Tuning a nanobody loop against a bacterial DUF3301 domain-containing protein

The surface this nanobody covers is a set of strands and an adjoining loop on a bacterial DUF3301 domain-containing protein. It mixes valines, histidines and a tyrosine with several arginines. All effects on binding described here come from computed structures, and neither the structures nor the outcomes are laboratory measurements.

Target sequence: MSYSTLNLLLLLMLVAWFWRDSLKVREVAIRISRSSCQSHGVQFLDQTVALHRLGVRWLRSGPKLRRVYAFDYSLEGSGRRTGYLVMLGMHNVSLHMDIPQPPQPPAEPSEQQQD

Starting nanobody: QVQLQESGGGLVQAGGSLRLSCAASGRTSSINSMGWYRQAPGKEREFVATINSGGRLDYADSVKGRFTISRDNAKNTVYLQMNSLKPEDTAVYYCAANTLPTKDTVPRDEELYDYWGQGTQVTVSS

Predicted structure:
Amino acid sequence: MSYSTLNLLLLLMLVAWFWRDSLKVREVAIRISRSSCQSHGVQFLDQTVALHRLGVRWLRSGPKLRRVYAFDYSLEGSGRRTGYLVMLGMHNVSLHMDIPQPPQPPAEPSEQQQD
Amino acid sequence: QVQLQESGGGLVQAGGSLRLSCAASGRTSSINSMGWYRQAPGKEREFVATINSGGRLDYADSVKGRFTISRDNAKNTVYLQMNSLKPEDTAVYYCAANTLPTKDTVPRDEELYDYWGQGTQVTVSS
């Protein structure tokens, strides 16, 4: 068996692993996106979850794949918006939804406290 | 590719003021949010302020009321006016930018920023 054949087999195993890992992470991302849309009271547009960016993050525990997913949702009266979530390996480390009130400092615009 | 260059750092006495600038170059048409993070010695990098191309902005609670972020879209430059500086503001200040097309909000989480400058030192002496 040549070194070229061994290198090809290792490459194929890496590709297969990446494919399986990506499918698993996407399923988790869909669940997180749906849950976030429910908690914000917006309608999750099913099957819109797509990989927006792919990278690698070097952590103390070793390298992890960093995936940014985009997902769409419907705002009543405002139409479609896109949110983003960041997966580091299988963990969600960040989520951002572009909603006019939250999350851009929803806590205490002093004007809103009057109502 | 986007490159960010910070400037305006230096030494200032407590209570003083300093203005940071960050100029973007390269494929700047895709940049939306730009902002500032800082890392003090021995501490994790923390959010300071960010602003998007539409003028939406956010500040960390620790700097709110003292720092003002502004942006010149024509020059692809973001500014941080730092007033009433305290010794705890001593840190390396990093410019960050992303291409996420958010309109009504700006993200705070550094994981959502893909482009980073090399940093500029700000030292506030007591």
């Amino acid at each position: 068996m040549s070194y070229s054949t061994l290198n090809l087999l290792l490459l194929l195993m890496l590709v297969a692993w990446f494919w399986r890992d990506s499918l698993k992470v996407r399923e988790v991302a869909i669940r997180i996106s749906r849950s976030s849309c429910q908690s914000h009271g917006v309608q999750f547009l099913d099957q819109t979850v797509a990989l927006h960016r792919l990278g690698v993050r070097w952590l103390r525990s070793g390298p992890k794949l960093r995936r940014v997913y985009a997902f769409d949702y419907s705002l009543e009266g405002s139409g479609r918006r896109t949110g983003y979530l960041v997966m580091l390996g299988m963990h969600n480390v960040s989520l951002h939804m572009d909603i006019p009130q939250p999350p851009q400092p929803p806590a205490e615009p002093s004007e809103q406290q009057q109502d | 590719q986007v490159q960010l260059q910070e400037s305006g750092g230096g030494l200032v006495q407590a209570g003083g003021s300093l203005r940071l600038s960050c100029a973007a170059s390269g494929r700047t048409s895709s940049i939306n949010s730009m902002g500032w993070y800082r890392q003090a010695p021995g501490k994790e990098r923390e959010f300071v302020a960010t602003i998007n191309s539409g003028g939406r902005l956010d500040y960390a609670d620790s700097v709110k009321g003292r720092f003002t972020i502004s942006r010149d879209n024509a020059k692809n430059t973001v500014y941080l006016q730092m007033n009433s500086l305290k010794p705890e503001d001593t840190a390396v200040y990093y410019c960050a930018a992303n291409t996420l097309p958010t309109k009504d909000t700006v993200p705070r989480d550094e994981e959502l920023y893909d482009y980073w400058g090399q940093g500029t030192q700000v030292t506030v002496s007591s």

Numbering runs sequentially along each chain, without an antibody scheme, and every edit is in the binder. The starting design, our first lead, meets the target through CDR3, between binder residues L100 and D114.

Round 1 changes L to Y at position 57 and P to L at position 101, and ranks far lower. Binder L57, in CDR2, has no consistent target contact, while P101 rests against target Y84. The variant cannot be placed reliably, so there are no new contacts to interpret, and neither edit can be singled out.

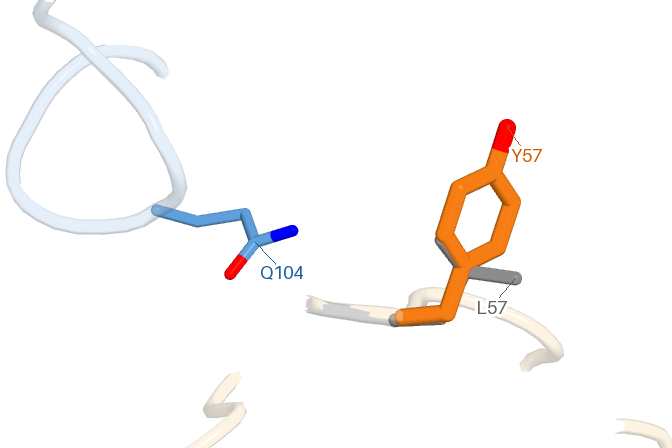
L to Y at position 57 near target Q104, overlaid on the earlier pose, with the old side chain gray, the new one orange and the target blue. Throughout, dashed lines are the polar contacts of just the one model drawn; a bond that most other predictions lack is treated as absent in the text.

Round 2 changes P to Q at position 107. Predicted binding is greatly reduced. The proline lies against target H96, and with glutamine no dependable pose emerges. A flexible polar side chain probably sacrifices both that packing and the backbone restraint of the ring.

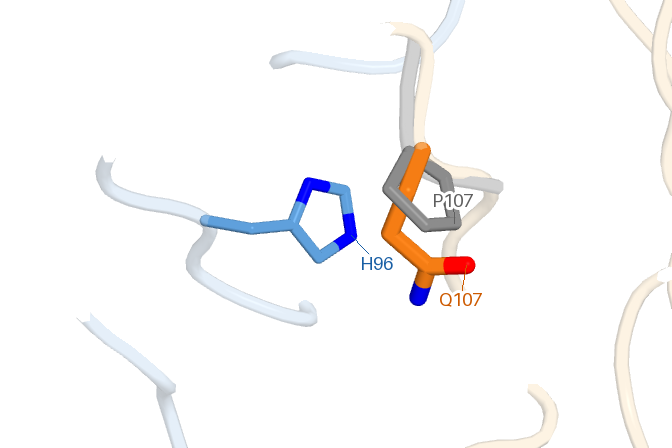
P to Q at position 107, overlaid beside target H96.

Round 3 pairs D to N at position 104 with T to I at position 105, and the predicted effect is strongly negative. Binder D104 forms a salt bridge with target R81, and binder T105 hydrogen bonds to target H96 and D98. The variant's position is uncertain, but losing the charge, the hydroxyl or both could explain the result.

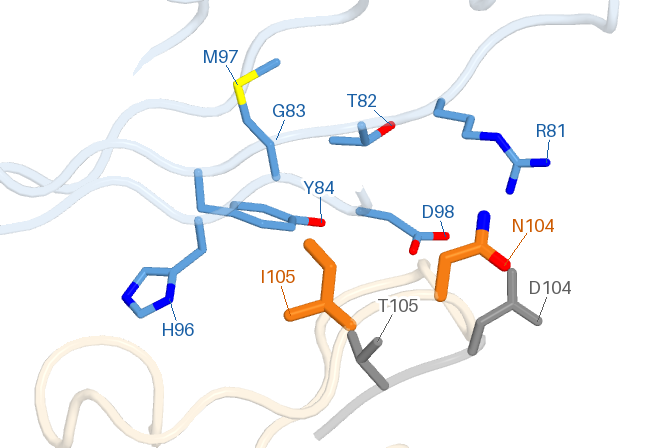
D to N at position 104 and T to I at position 105, with target R81, H96 and D98.

Round 4, T to P at position 105, underperforms badly in silico. Besides its side-chain bonds, the threonine has a backbone hydrogen bond with target D98. Proline offers neither a hydroxyl nor a backbone NH, which may be why no clear complex is predicted.

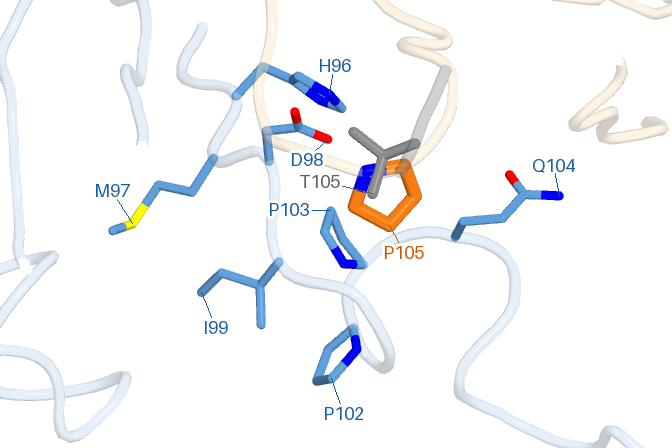
T to P at position 105, overlaid near target H96 through I99.

Round 5 changes L to F at position 100 and ranks far higher. Leucine reaches only target Y84, whereas phenylalanine lies against target H52, V68 and Y84. The broad ring seems to span a patch of the strands that leucine only partly covers. This variant becomes the current lead.

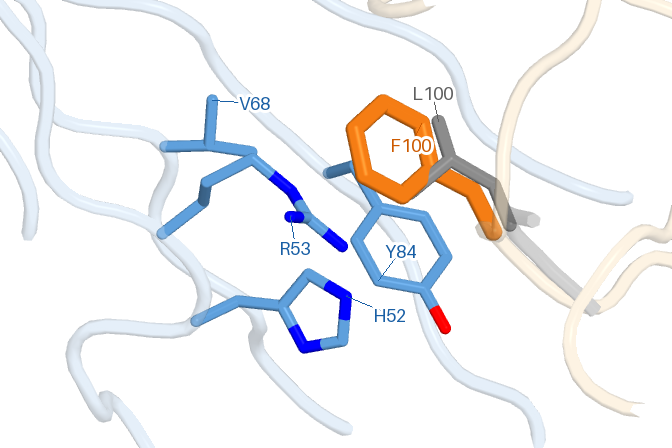
L to F at position 100, with target H52, R53, V68 and Y84.

Round 6 combines P to S at position 101 with K to E at position 103, and predicted binding is sharply reduced. In the current lead, P101 only grazes target Y84, and K103 makes a backbone hydrogen bond with target D98 while sitting near the like charge of target R81. Reversing that charge looks attractive on paper, but the variant has no trustworthy pose, and the glutamate's effect cannot be separated from the serine's.

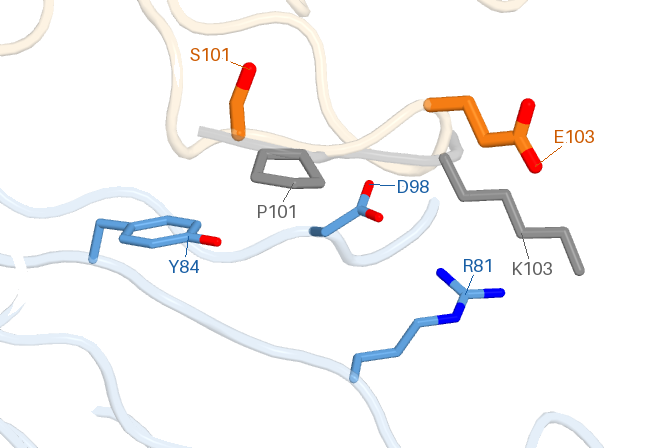
P to S at position 101 and K to E at position 103, overlaid near target R81, Y84 and D98.

Round 7 changes P to E at position 101 and Y to L at position 115. The pair ranks far below the current lead. The original residues merely brush target Y84 and R53, respectively, and the variant's placement is unresolved, so the contacts do not explain a drop this large.

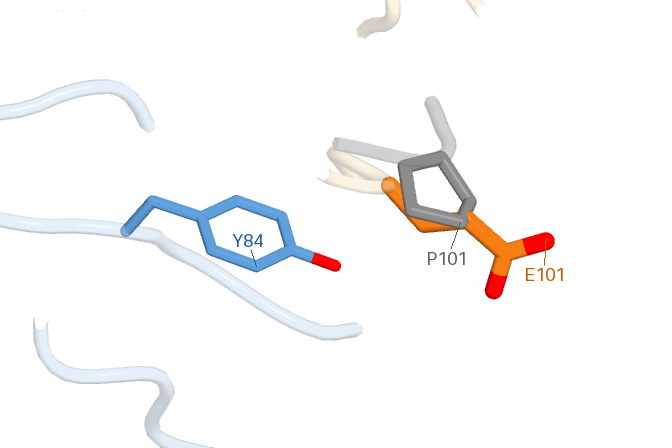
P to E at position 101, overlaid beside target Y84.

In round 8, T to Q at position 105 and D to N at position 109 have a strongly negative predicted effect. Binder Q105 makes backbone hydrogen bonds with target H96 and D98 and reaches the backbone of target I99, but threonine's side-chain bonds and packing are gone. Binder N109 touches target S94 without the aspartate's hydrogen bond. Elsewhere, binder P101 settles against target Y84 and binder T102 loses its packing against target D98. The new contacts apparently fail to replace the old ones.

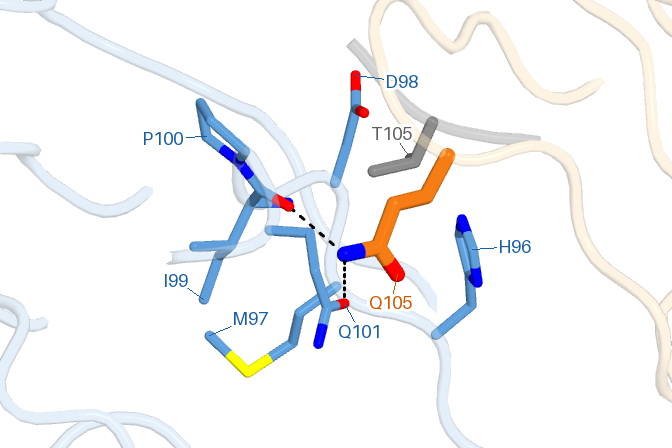
T to Q at position 105, with target H96 through Q101.

Round 9 changes P to W at position 101 and T to R at position 105, and heavily underperforms in silico. Two bulky side chains replace compact ones beside target Y84, H96 and D98. Crowding or loss of the threonine's hydrogen bonds is plausible, though there is no reliable structure to check.

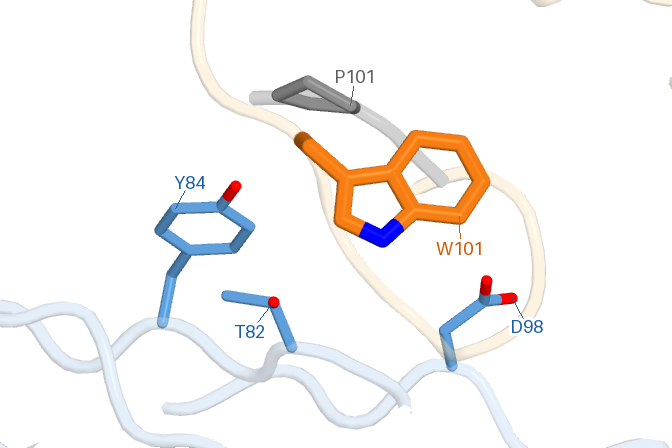
P to W at position 101, overlaid near target T82, Y84 and D98.

Round 10 makes one edit, P to A at position 101, and ranks far lower. No convincing pose remains, which the proline's faint contact with target Y84 does not explain. In this version of the loop, the ring may help hold the backbone in shape.

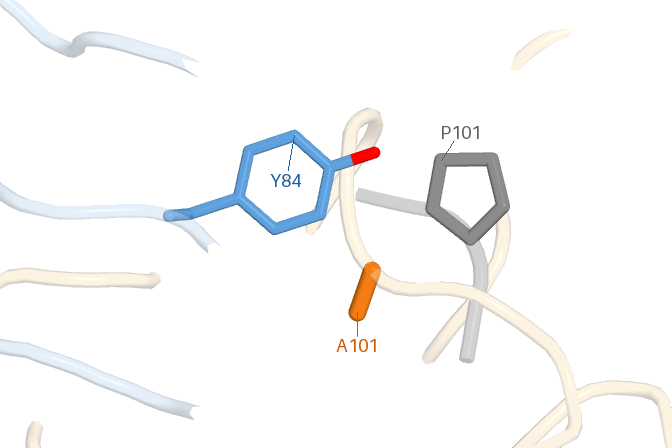
P to A at position 101, overlaid beside target Y84.

Round 11 tries T to I at position 105 alone, and predicted binding is much reduced. Isoleucine branches like threonine but has no hydroxyl to offer target H96 and D98, and the complex becomes uncertain. Together with the proline result, this suggests that the hydroxyl matters and branching alone is not enough.

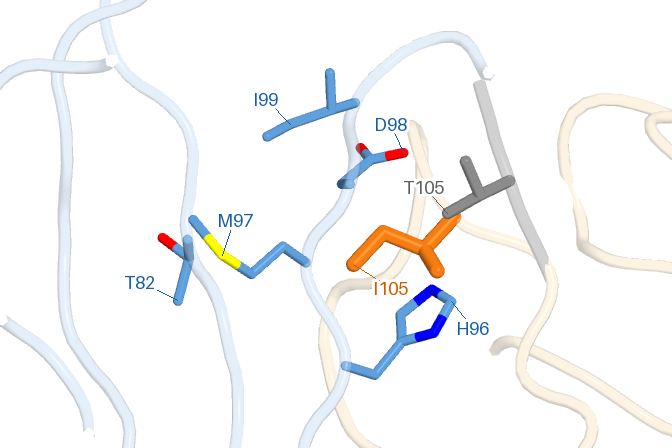
T to I at position 105, overlaid near target T82 and H96 through I99.

Round 12 changes F to L at position 100 and Y to A at position 115. The predicted effect is large and negative. The ring covering target H52, V68 and Y84 is removed, along with a tyrosine that skims target R53. This variant has no settled pose although the starting design, also carrying L100, has a defined interface, so binder Y115 may contribute more than its light contact suggests.

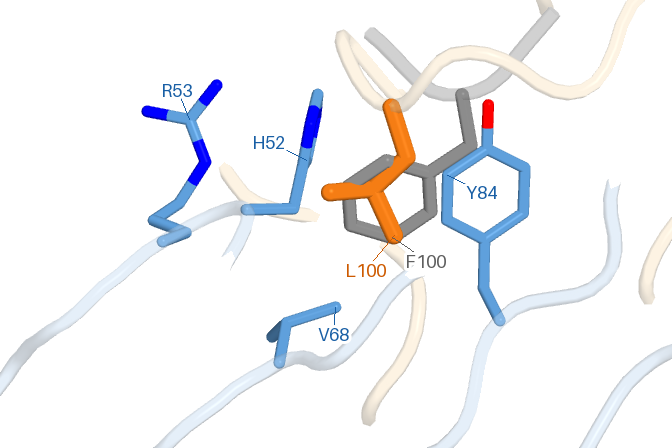
F to L at position 100, overlaid near target H52, R53, V68 and Y84.

Round 13 combines T to D at position 99 with L to M at position 112, and outperforms the current lead in silico. Where threonine hardly reaches target H52 and R53, aspartate hydrogen bonds to the first and forms a salt bridge with the second. The longer, more flexible methionine keeps leucine's contacts with target V86, S94 and H96 and adds Y84 and L95. The pose shifts, bringing binder P101 against target Y84 and binder E111 against target S94. Either edit could account for the gain, and both are carried forward.

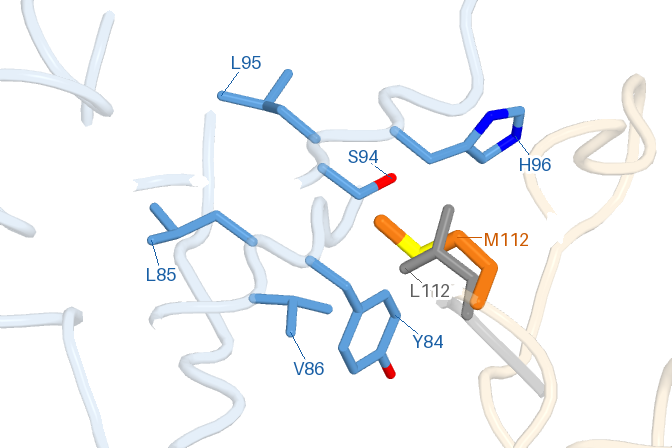
L to M at position 112, with target Y84, V86, S94, L95 and H96.

Round 14, D to T at position 104 with M to S at position 112, ranks far lower. Threonine cannot keep the salt bridge to target R81, and serine is probably too small and polar to cover methionine's patch on the strands. With no credible pose, the share of each loss is unknown.

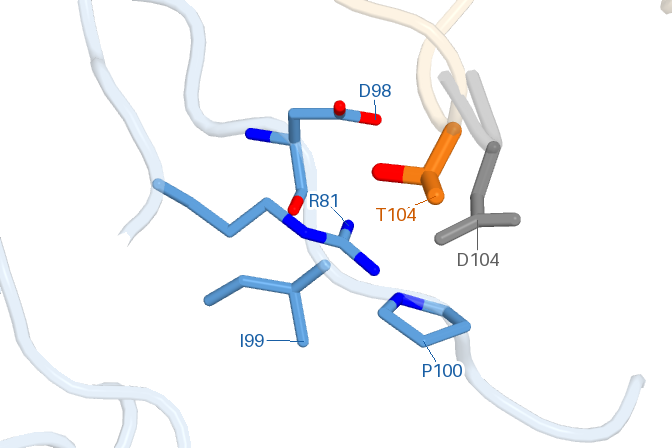
D to T at position 104, overlaid near target R81, D98 and P100.

Round 15 changes P to A at position 101 and V to S at position 106, and predicted binding is improved. The pose shifts, and proline's packing against target Y84 gives way to a backbone hydrogen bond with that residue. Binder position 106 only grazes target H96, before and after. The same alanine edit ranks far lower in round 10, so its effect seems to depend on S106, on the edits from round 13, or on both. The pair is kept.

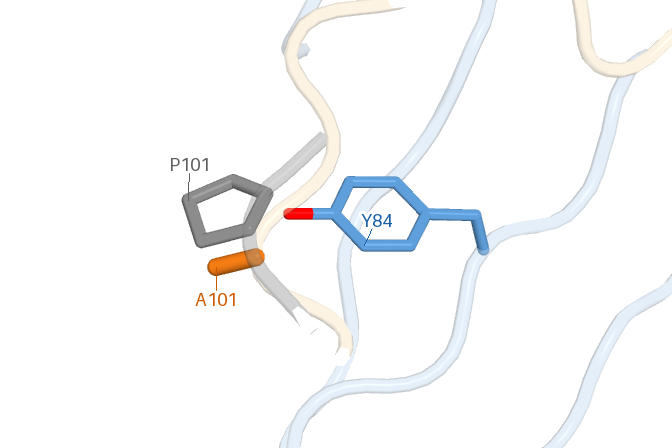
P to A at position 101, with target Y84.

The round 15 design is the best overall and ranks far higher than the start, differing from it by D99, F100, A101, S106 and M112.

Final nanobody: QVQLQESGGGLVQAGGSLRLSCAASGRTSSINSMGWYRQAPGKEREFVATINSGGRLDYADSVKGRFTISRDNAKNTVYLQMNSLKPEDTAVYYCAANDFATKDTSPRDEEMYDYWGQGTQVTVSS

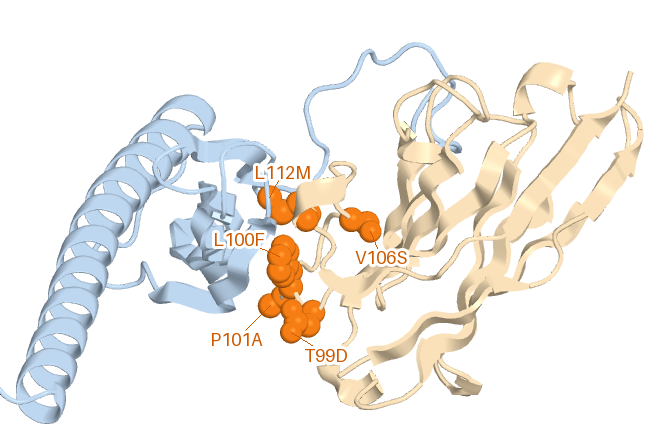
The final complex, with the target pale blue, the binder pale orange and side chains that differ from the start as orange spheres.

Against this target, the predictions favor a CDR3 that combines broad packing with well-placed acids. Binder position 100 suits an aromatic ring over target H52, V68 and Y84. Position 105 favors threonine for hydrogen bonds to target H96 and D98, and position 107 favors proline against target H96. A long hydrophobic side chain at 112 and an aspartate at 99, facing target R53, are supported as a pair. The best design also keeps salt bridges from binder D104 to target R81, binder E111 to target R57 and R66, and binder D114 to target R53 and R66, plus a hydrogen bond from binder D109 to target S94, though none is tested alone.

The predictions argue against replacing binder T105 or P107 and, less directly, against neutralizing the acids or shrinking positions 112 and 115. Position 101 depends on context: keeping proline is favored in every comparison except the one where alanine is accompanied by D99, S106 and M112.